# Shaping a nanobody against a TIGR04076 family protein

How does a binder cover an oily surface that has charges scattered around it? This site on a TIGR04076 family protein from Actinomycetota mixes tryptophans and aliphatic side chains with lysine, arginine and aspartate. Burying hydrophobic groups is generally favorable, but stripping water from a charge is costly unless a polar partner takes its place.

Target sequence: MLPGSERVRVVVEKIDEMRGSGRVGDSFEVNGTALTLPPGGTFCPEALAVVLPIVVMRQSPLPADSWLIRKPWICGADARENLVMRVEGLDADEQESTEPGTEVTE

Starting nanobody: EVQLVESGGRLVRTGGSLRLSCAASGLISSLSFMSWFRQAPGKEREVVADILWRGGGTWHADFVKGRFTISRDNAKNTVYLQMNSLKPEDTAVYYCAREDIRGGGEPDHWGQGTQVTVSS

A model of the two together, with the target as the first chain:
């Protein structure tokens, strides 16, 4: 269940001026090669295009002090909109070598 | 043209506390990260903590977790580093740095640094 890649979530946290790139709270997750949205959710393709290379980088093992771990915010291309997305790892907790019931289904 | 000036570094005993300040002389945009780095003699500069200038985002390196806290006062254009439970291994020159969120992942402005020395 724990492959070599991290599950990653992207969330739009801030937009200075709405210009069609989406809404605060828009999100998606990537697990392996699968991208999913919340039920009924959408995500702007232009914002997605900006952030996807970063998501791929975040799925790989990174040093704890890499800039993407430290400063996981990415800004969209439109300078008036200043859409800010947070890129977070969902498997950031330690690997369970000592926790009973280490396998979690669902 | 932003200028960053660190202050507050001095000699303290092991277990002591110290607060560093980083005053900026120019406008810091809302899309800035502010950071503290440190460099001990003979070692590479290493990141200590980051803070998003607008919003609540912070990060601290594992080697200072629970002991150091980055904070900011936007009205004073100042970033702080509260350092508690200091150890001799914290001895270093501490630098304040700024990076634009759109930047290439590297700071674009650095202060001159302030020396922190922790005696045993």
């Amino acid at each position: 269940m724990l492959p070599g890649s991290e599950r990653v979530r992207v969330v739009v946290e801030k937009i200075d001026e709405m210009r069609g790139s989406g809404r605060v709270g828009d999100s998606f997750e990537v697990n392996g090669t699968a991208l999913t949205l919340p039920p009924g959710g959408t995500f702007c393709p232009e914002a997605l295009a900006v952030v996807l290379p970063i998501v791929v980088m975040r799925q790989s093992p990174l040093p704890a002090d890499s800039w993407l771990i430290r400063k996981p915010w990415i800004c969209g291309a439109d300078a008036r909109e200043n859409l800010v997305m947070r890129v977070e790892g969902l498997d950031a907790d330690e690997q369970e070598s000592t926790e009973p019931g280490t396998e979690v289904t669902e | 043209e932003v200028q960053l000036v660190e202050s507050g570094g001095r000699l303290v005993r092991t277990g002591g506390s110290l607060r560093l300040s980083c005053a900026a002389s120019g406008l810091i945009s809302s899309l800035s990260f502010m950071s503290w780095f440190r460099q001990a003699p003979g070692k590479e500069r290493e990141v200590v903590a980051d803070i998003l200038w607008r919003g609540g985002g912070t990060w601290h390196a594992d080697f200072v977790k629970g002991r150091f806290t980055i904070s900011r006062d936007n009205a004073k254009n100042t970033v702080y580093l509260q350092m508690n439970s200091l150890k001799p291994e914290d001895t270093a020159v501490y630098y304040c740095a700024r990076e634009d969120i759109r930047g290439g992942g590297e700071p674009d402005h650095w202060g001159q640094g302030t020396q922190v020395t922790v005696s045993s």

Every structure and effect reported here came from computer prediction rather than measurement. Each trial mutated the current lead, meaning the best design so far. Numbering runs sequentially along each chain, and CDR1, CDR2 and CDR3 are the nanobody's binding loops.

## 1. F33Y+L52T

The starting nanobody could not be placed reliably on the target, so its Phe33 (CDR1) and Leu52 (CDR2) had no known contacts. With both made more polar, binding was predicted to be compromised. The variant's placement was also uncertain, leaving the loss unexplained.

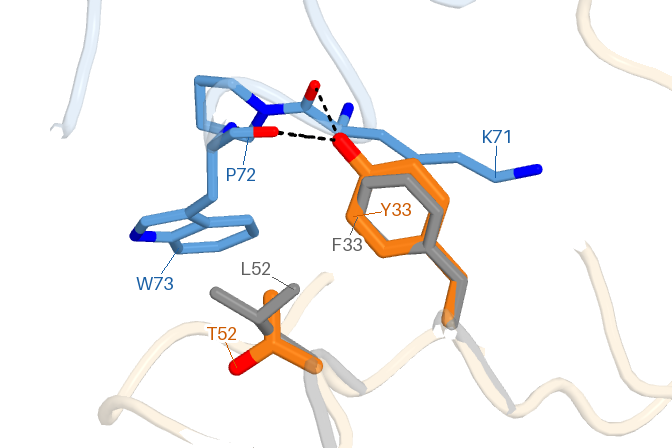
F33Y+L52T near target Lys71, Pro72 and Trp73, overlaid on the new pose, with old side chains gray, new ones orange and target residues blue. Throughout, dashed lines are the polar contacts of just the one model drawn; the description keeps to bonds found in a majority of the models.

## 2. D50Y+R102E

This trial replaced the binder's acidic Asp50 (CDR2) and reversed the charge of Arg102 (CDR3), neither with known partners. The result was a looser predicted binder than the current lead, with no dependable structure to show why.

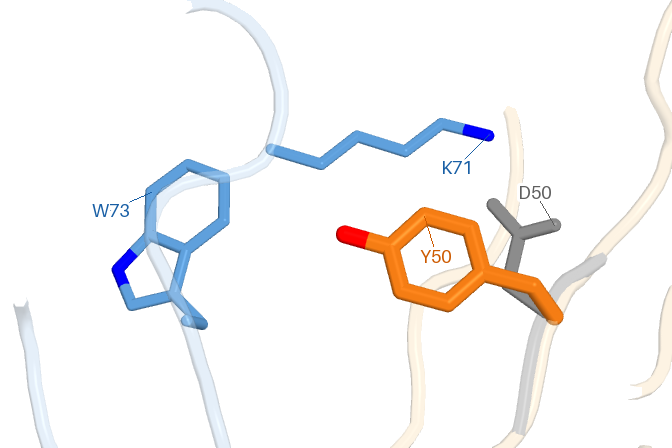
D50Y near target Lys71 and Trp73, overlaid on the new pose.

## 3. S35D+L52V

Binder Ser35 (CDR1) gained a charge and Leu52 was shortened, their contacts unknown. Once both mutations were in the sequence, predicted affinity was lower. The binding geometry remained unresolved.

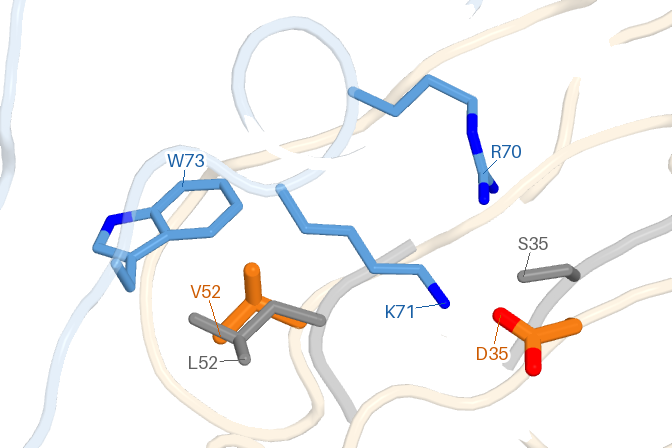
S35D+L52V with target Arg70, Lys71 and Trp73.

## 4. L31G+W59L+R102H

Binder Leu31, Trp59 and Arg102, one per loop and none with assigned contacts, all became smaller. The combination impaired predicted binding, and no trustworthy pose emerged to explain it.

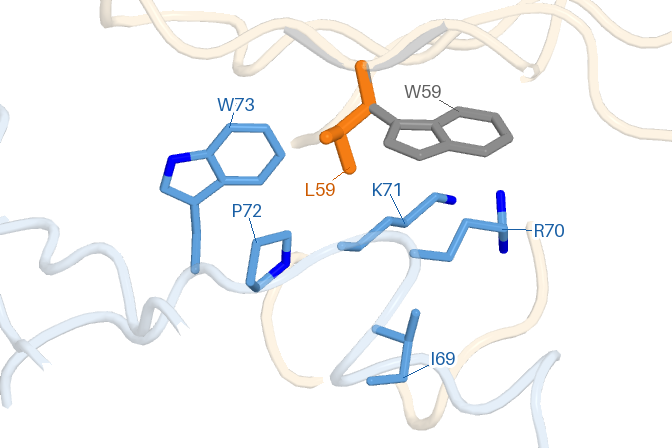
W59L near target Ile69 through Trp73, overlaid on the new pose.

## 5. F33Y+W53T+G57Y

With contacts still unknown, binder Phe33 gained a hydroxyl, while CDR2 lost an aromatic side chain at Trp53 and gained one at Gly57. Binding was predicted to be roughly untouched. The pose stayed uncertain, and the starting design remained the lead.

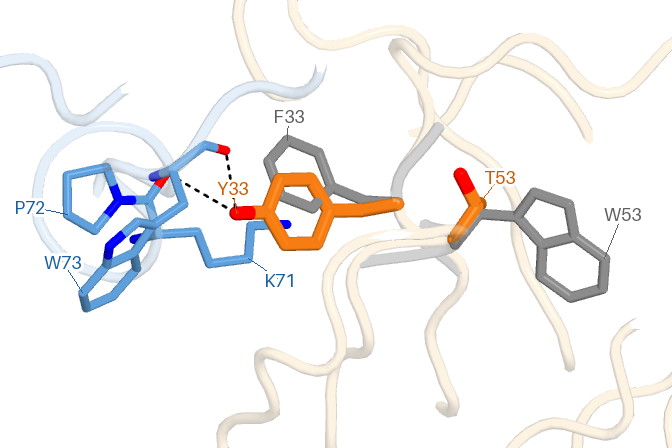
F33Y+W53T near target Lys71, Pro72 and Trp73, overlaid on the new pose.

## 6. F33L+S35R+G57N

Under evaluation were an aliphatic replacement for binder Phe33, a basic one for Ser35 and an amide for Gly57, all without known partners. The variant was modelled as a looser binder than the current lead, again without an interpretable interface.

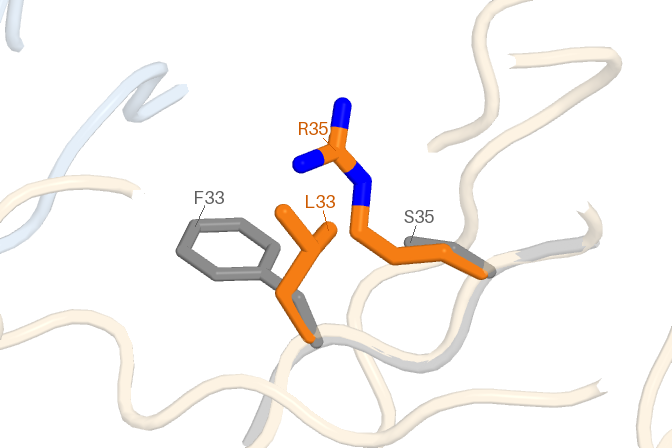
F33L+S35R overlaid on the new pose, with no target residue close enough to draw.

## 7. G104Y

Binder Gly104 in CDR3 had neither a side chain nor any established contact. Once tyrosine took its place, predicted affinity was higher, and this variant became the lead.

The nanobody now had a well-defined pose, with Tyr104 nestled against target Ile54, Trp67 and Ile74. The ring probably covered a hydrophobic patch that glycine could not fill.

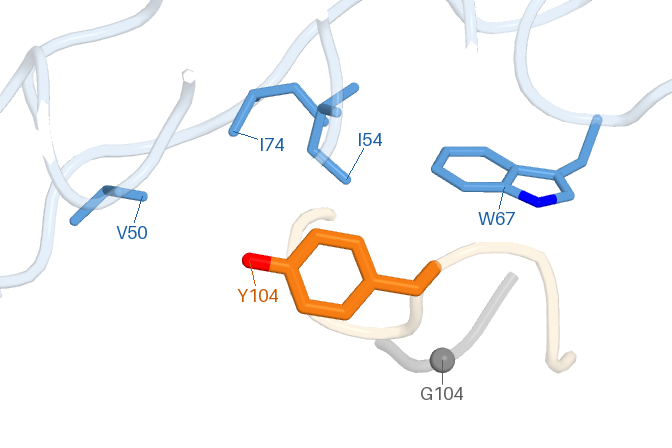
G104Y with target Val50, Ile54, Trp67 and Ile74.

## 8. I101V+Y104G

In CDR3, Ile101 rested on target Trp73, Cys75 and Val84, while Tyr104 covered its hydrophobic patch. Trimming both severely impaired predicted binding.

The defined pose disappeared. Losing the tyrosine probably contributed, given trial 7, but the valine's share could not be separated.

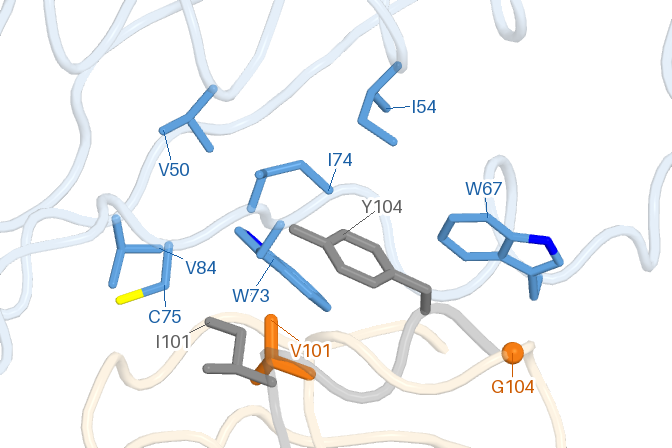
I101V+Y104G with target Ile54, Trp67, Trp73, Ile74, Cys75 and Val84.

## 9. F33M+I101F

Binder Phe33 lay against target Lys71 and Trp73, sharing that tryptophan with Ile101. With methionine and phenylalanine in their respective places, binding was predicted to be badly compromised.

No reliable pose remained. Methionine may have lacked the flat face needed at one position, or phenylalanine may have crowded the other.

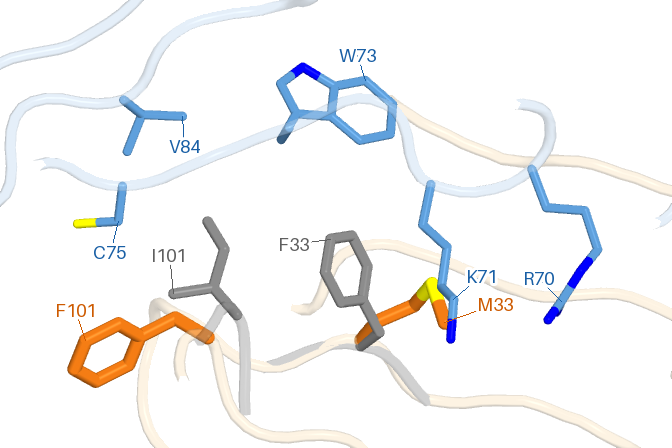
F33M+I101F overlaid on the earlier pose, with target Lys71, Trp73, Cys75 and Val84.

## 10. L31N+L52Y+R102K

Binder Leu31 leaned on target Asn82, and Leu52 only grazed Trp73. Binder Arg102 contacted target Cys75 and hydrogen-bonded to Asn82 and the Gly76 backbone. Replacing all three gave a much tighter predicted binder, which became the lead.

Asn31 hydrogen-bonded to target Asn82, Tyr52 settled against Trp73, and Lys102 kept only the Cys75 contact. Elsewhere, binder Arg54 met target Lys14 and Asp16, and Ile101 reached Ile74. Better aromatic packing and a new polar partner for Asn82 plausibly helped, though no mutation was tested alone.

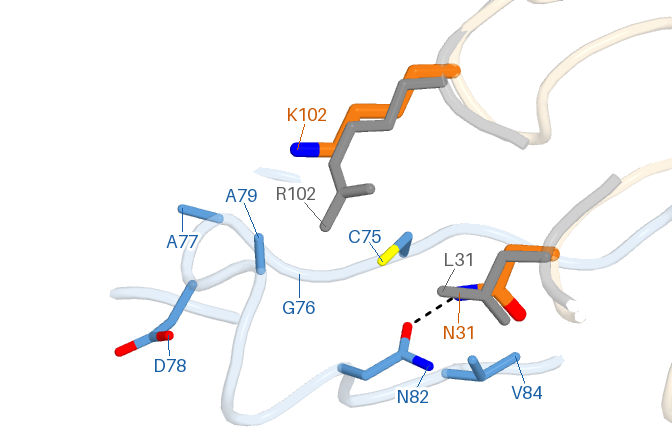
L31N+R102K with target Cys75, Gly76 and Asn82.

## 11. R54D+G57M+Y104E

Binder Arg54 (CDR2) formed a salt bridge with target Asp16 while pressing against the like-charged Lys14. Gly57 brushed target Trp73, and Tyr104 occupied its patch. Once all three were mutated, predicted affinity was far lower.

In a shifted pose, Asp54 contacted target Lys14 and Met57 lay on Trp73, but the salt bridge was gone and Glu104 found no steady partner. A carboxylate suits a hydrophobic patch poorly, which probably contributed.

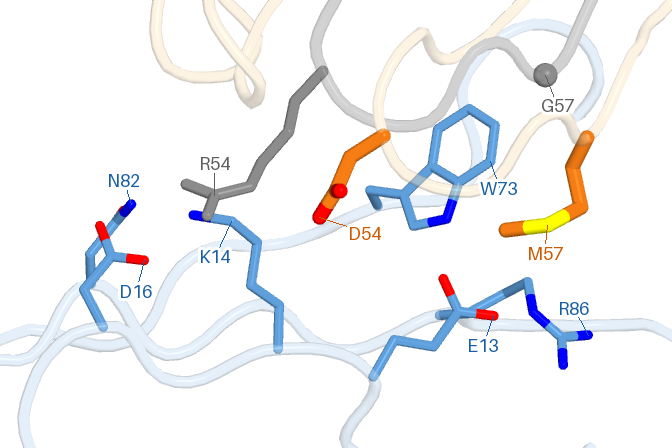
R54D+G57M with target Lys14, Asp16 and Trp73.

## 12. N31H+K102R

Binder Asn31 hydrogen-bonded to target Asn82, and Lys102 touched Cys75. Introducing histidine and restoring arginine improved predicted binding, and both were carried forward.

The pose shifted. His31 contacted target Lys14, Asp16 and Asn82, hydrogen-bonding to Asp16, while Arg102 recovered its bonds to Gly76 and Asn82. Both side chains offer flat groups that can pack and donate hydrogen bonds, which together may have outweighed binder Ile101 losing target Ile74.

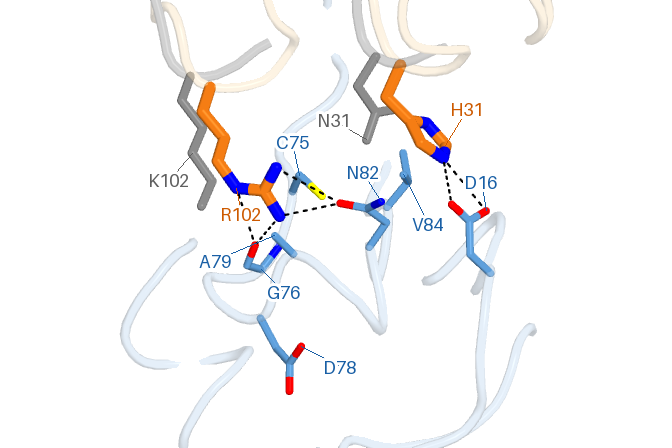
N31H+K102R with target Asp16, Cys75, Gly76 and Asn82.

## 13. G56R

Binder Gly56 in CDR2 made no lasting contact with the target. With arginine there, binding was expected to be essentially untouched, and the lead kept its glycine. Arginine found no steady partner either, probably explaining the indifference.

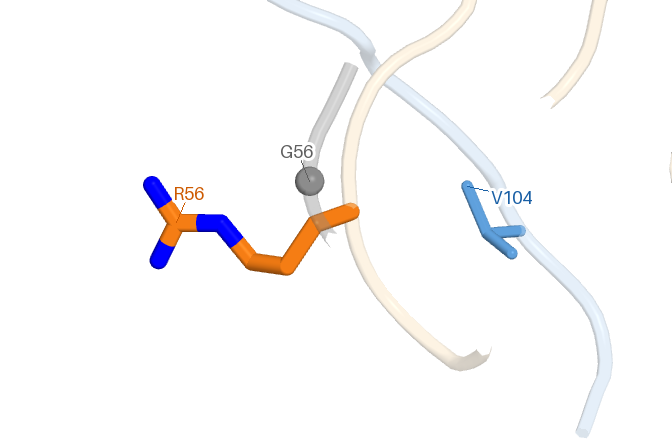
G56R with target Val104.

## 14. H31R+Y104V

This trial altered binder His31, which sat among target Lys14, Asp16 and Asn82, and Tyr104, which covered Ile54, Trp67 and Ile74. The result was a far looser predicted binder than the current lead.

The variant could not be placed reliably. Valine may have been too short to span the patch, and arginine may have been repelled by target Lys14.

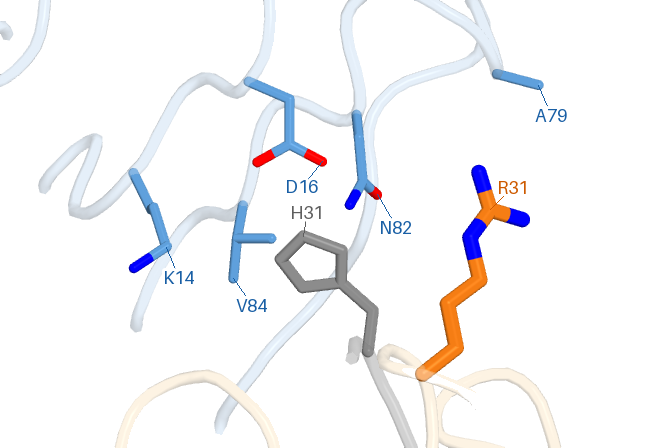
H31R with target Lys14, Asp16 and Asn82.

## 15. R54G+G55N

In the current lead's CDR2, Arg54 only skimmed target Lys14, and Gly55 had no steady partner. Once glycine and asparagine replaced them, predicted affinity was higher, making this the new lead.

Gly54 still grazed target Lys14, and Asn55 lightly touched Glu13 and Trp73. Binder His31 lost its packing against Asp16, but new backbone-to-backbone hydrogen bonds joined binder Gly56 to target Gly101 and binder framework Arg72 to target Val104. The altered loop may have let the target's C-terminal tail lie alongside the nanobody.

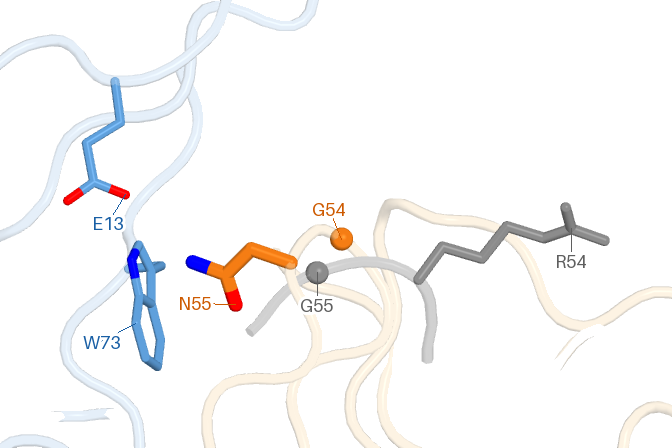
R54G+G55N with target Glu13 and Trp73.

## 16. D50W

Binder Asp50 sat against target Arg70 and Lys71, forming a salt bridge with the arginine. Substituting tryptophan severely impaired predicted binding.

No dependable pose survived. The likely causes were lost charge pairing, excess bulk, or both.

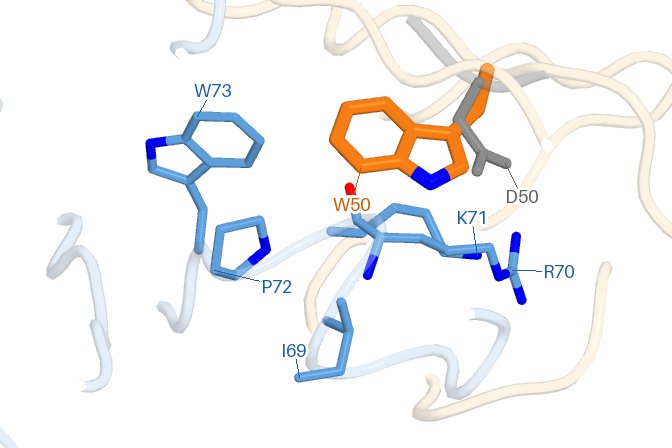
D50W overlaid on the earlier pose, with target Arg70, Lys71 and Trp73.

## 17. G57H

Binder Gly57 made glancing contacts with target Trp73, Glu99 and Gly101. With histidine there, predicted binding stayed about the same, and the mutation was not kept.

His57 lay against target Trp73, but the other light contacts vanished, perhaps making it an even trade.

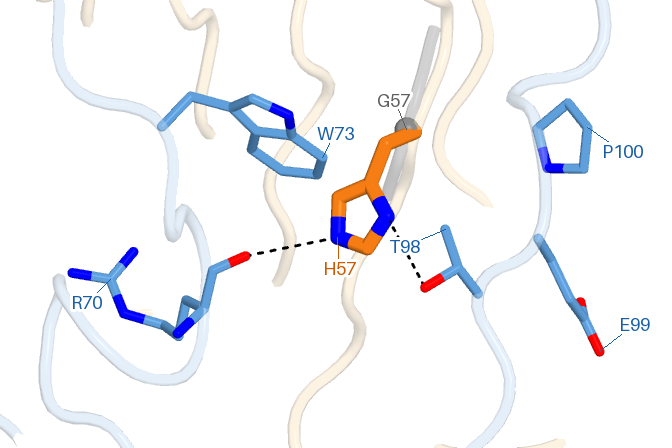
G57H with target Arg70, Trp73 and Glu99.

## What this target wants from a binder

The best design came from trial 15 and differed from the start by L31H+L52Y+R54G+G55N+G104Y. Its predicted binding was far better than the start's, and its interface was modelled with confidence.

Final sequence: EVQLVESGGRLVRTGGSLRLSCAASGLISSHSFMSWFRQAPGKEREVVADIYWGNGGTWHADFVKGRFTISRDNAKNTVYLQMNSLKPEDTAVYYCAREDIRGYGEPDHWGQGTQVTVSS

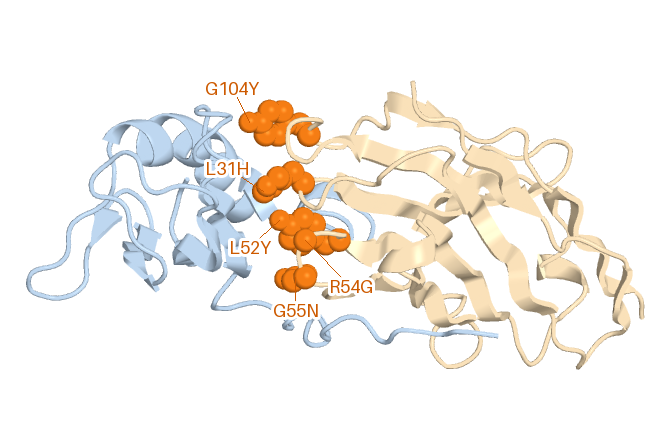
The final complex, with the target pale blue, the binder pale orange and side chains that differ from the start as orange spheres.

The predictions favored a large aromatic side chain at binder position 104, covering target Ile54, Trp67 and Ile74. Tyrosine helped on its own, and every variant that removed it fared far worse, although each carried other mutations. A second hydrophobic cluster gathered binder Phe33, Tyr52 and Ile101 around target Trp73.

Around those clusters, the predictions favored matched polar groups. Binder Asp50 and Glu99 paired with target Arg70 and Lys71, with binder Val47 and Trp59 also resting on Arg70. Binder His31 hydrogen-bonded to target Asp16 and Asn82, and Arg102 to Gly76 and Asn82. The target's tail met the backbone of binder Gly56 and Arg72, and its Glu106 formed a salt bridge with binder Arg19.

The predictions argued against tryptophan at binder position 50 and, less directly, against small or acidic residues at 104 or changing the shapes of 33 and 101 together. Arginine at 56 and histidine at 57 added size without any predicted benefit.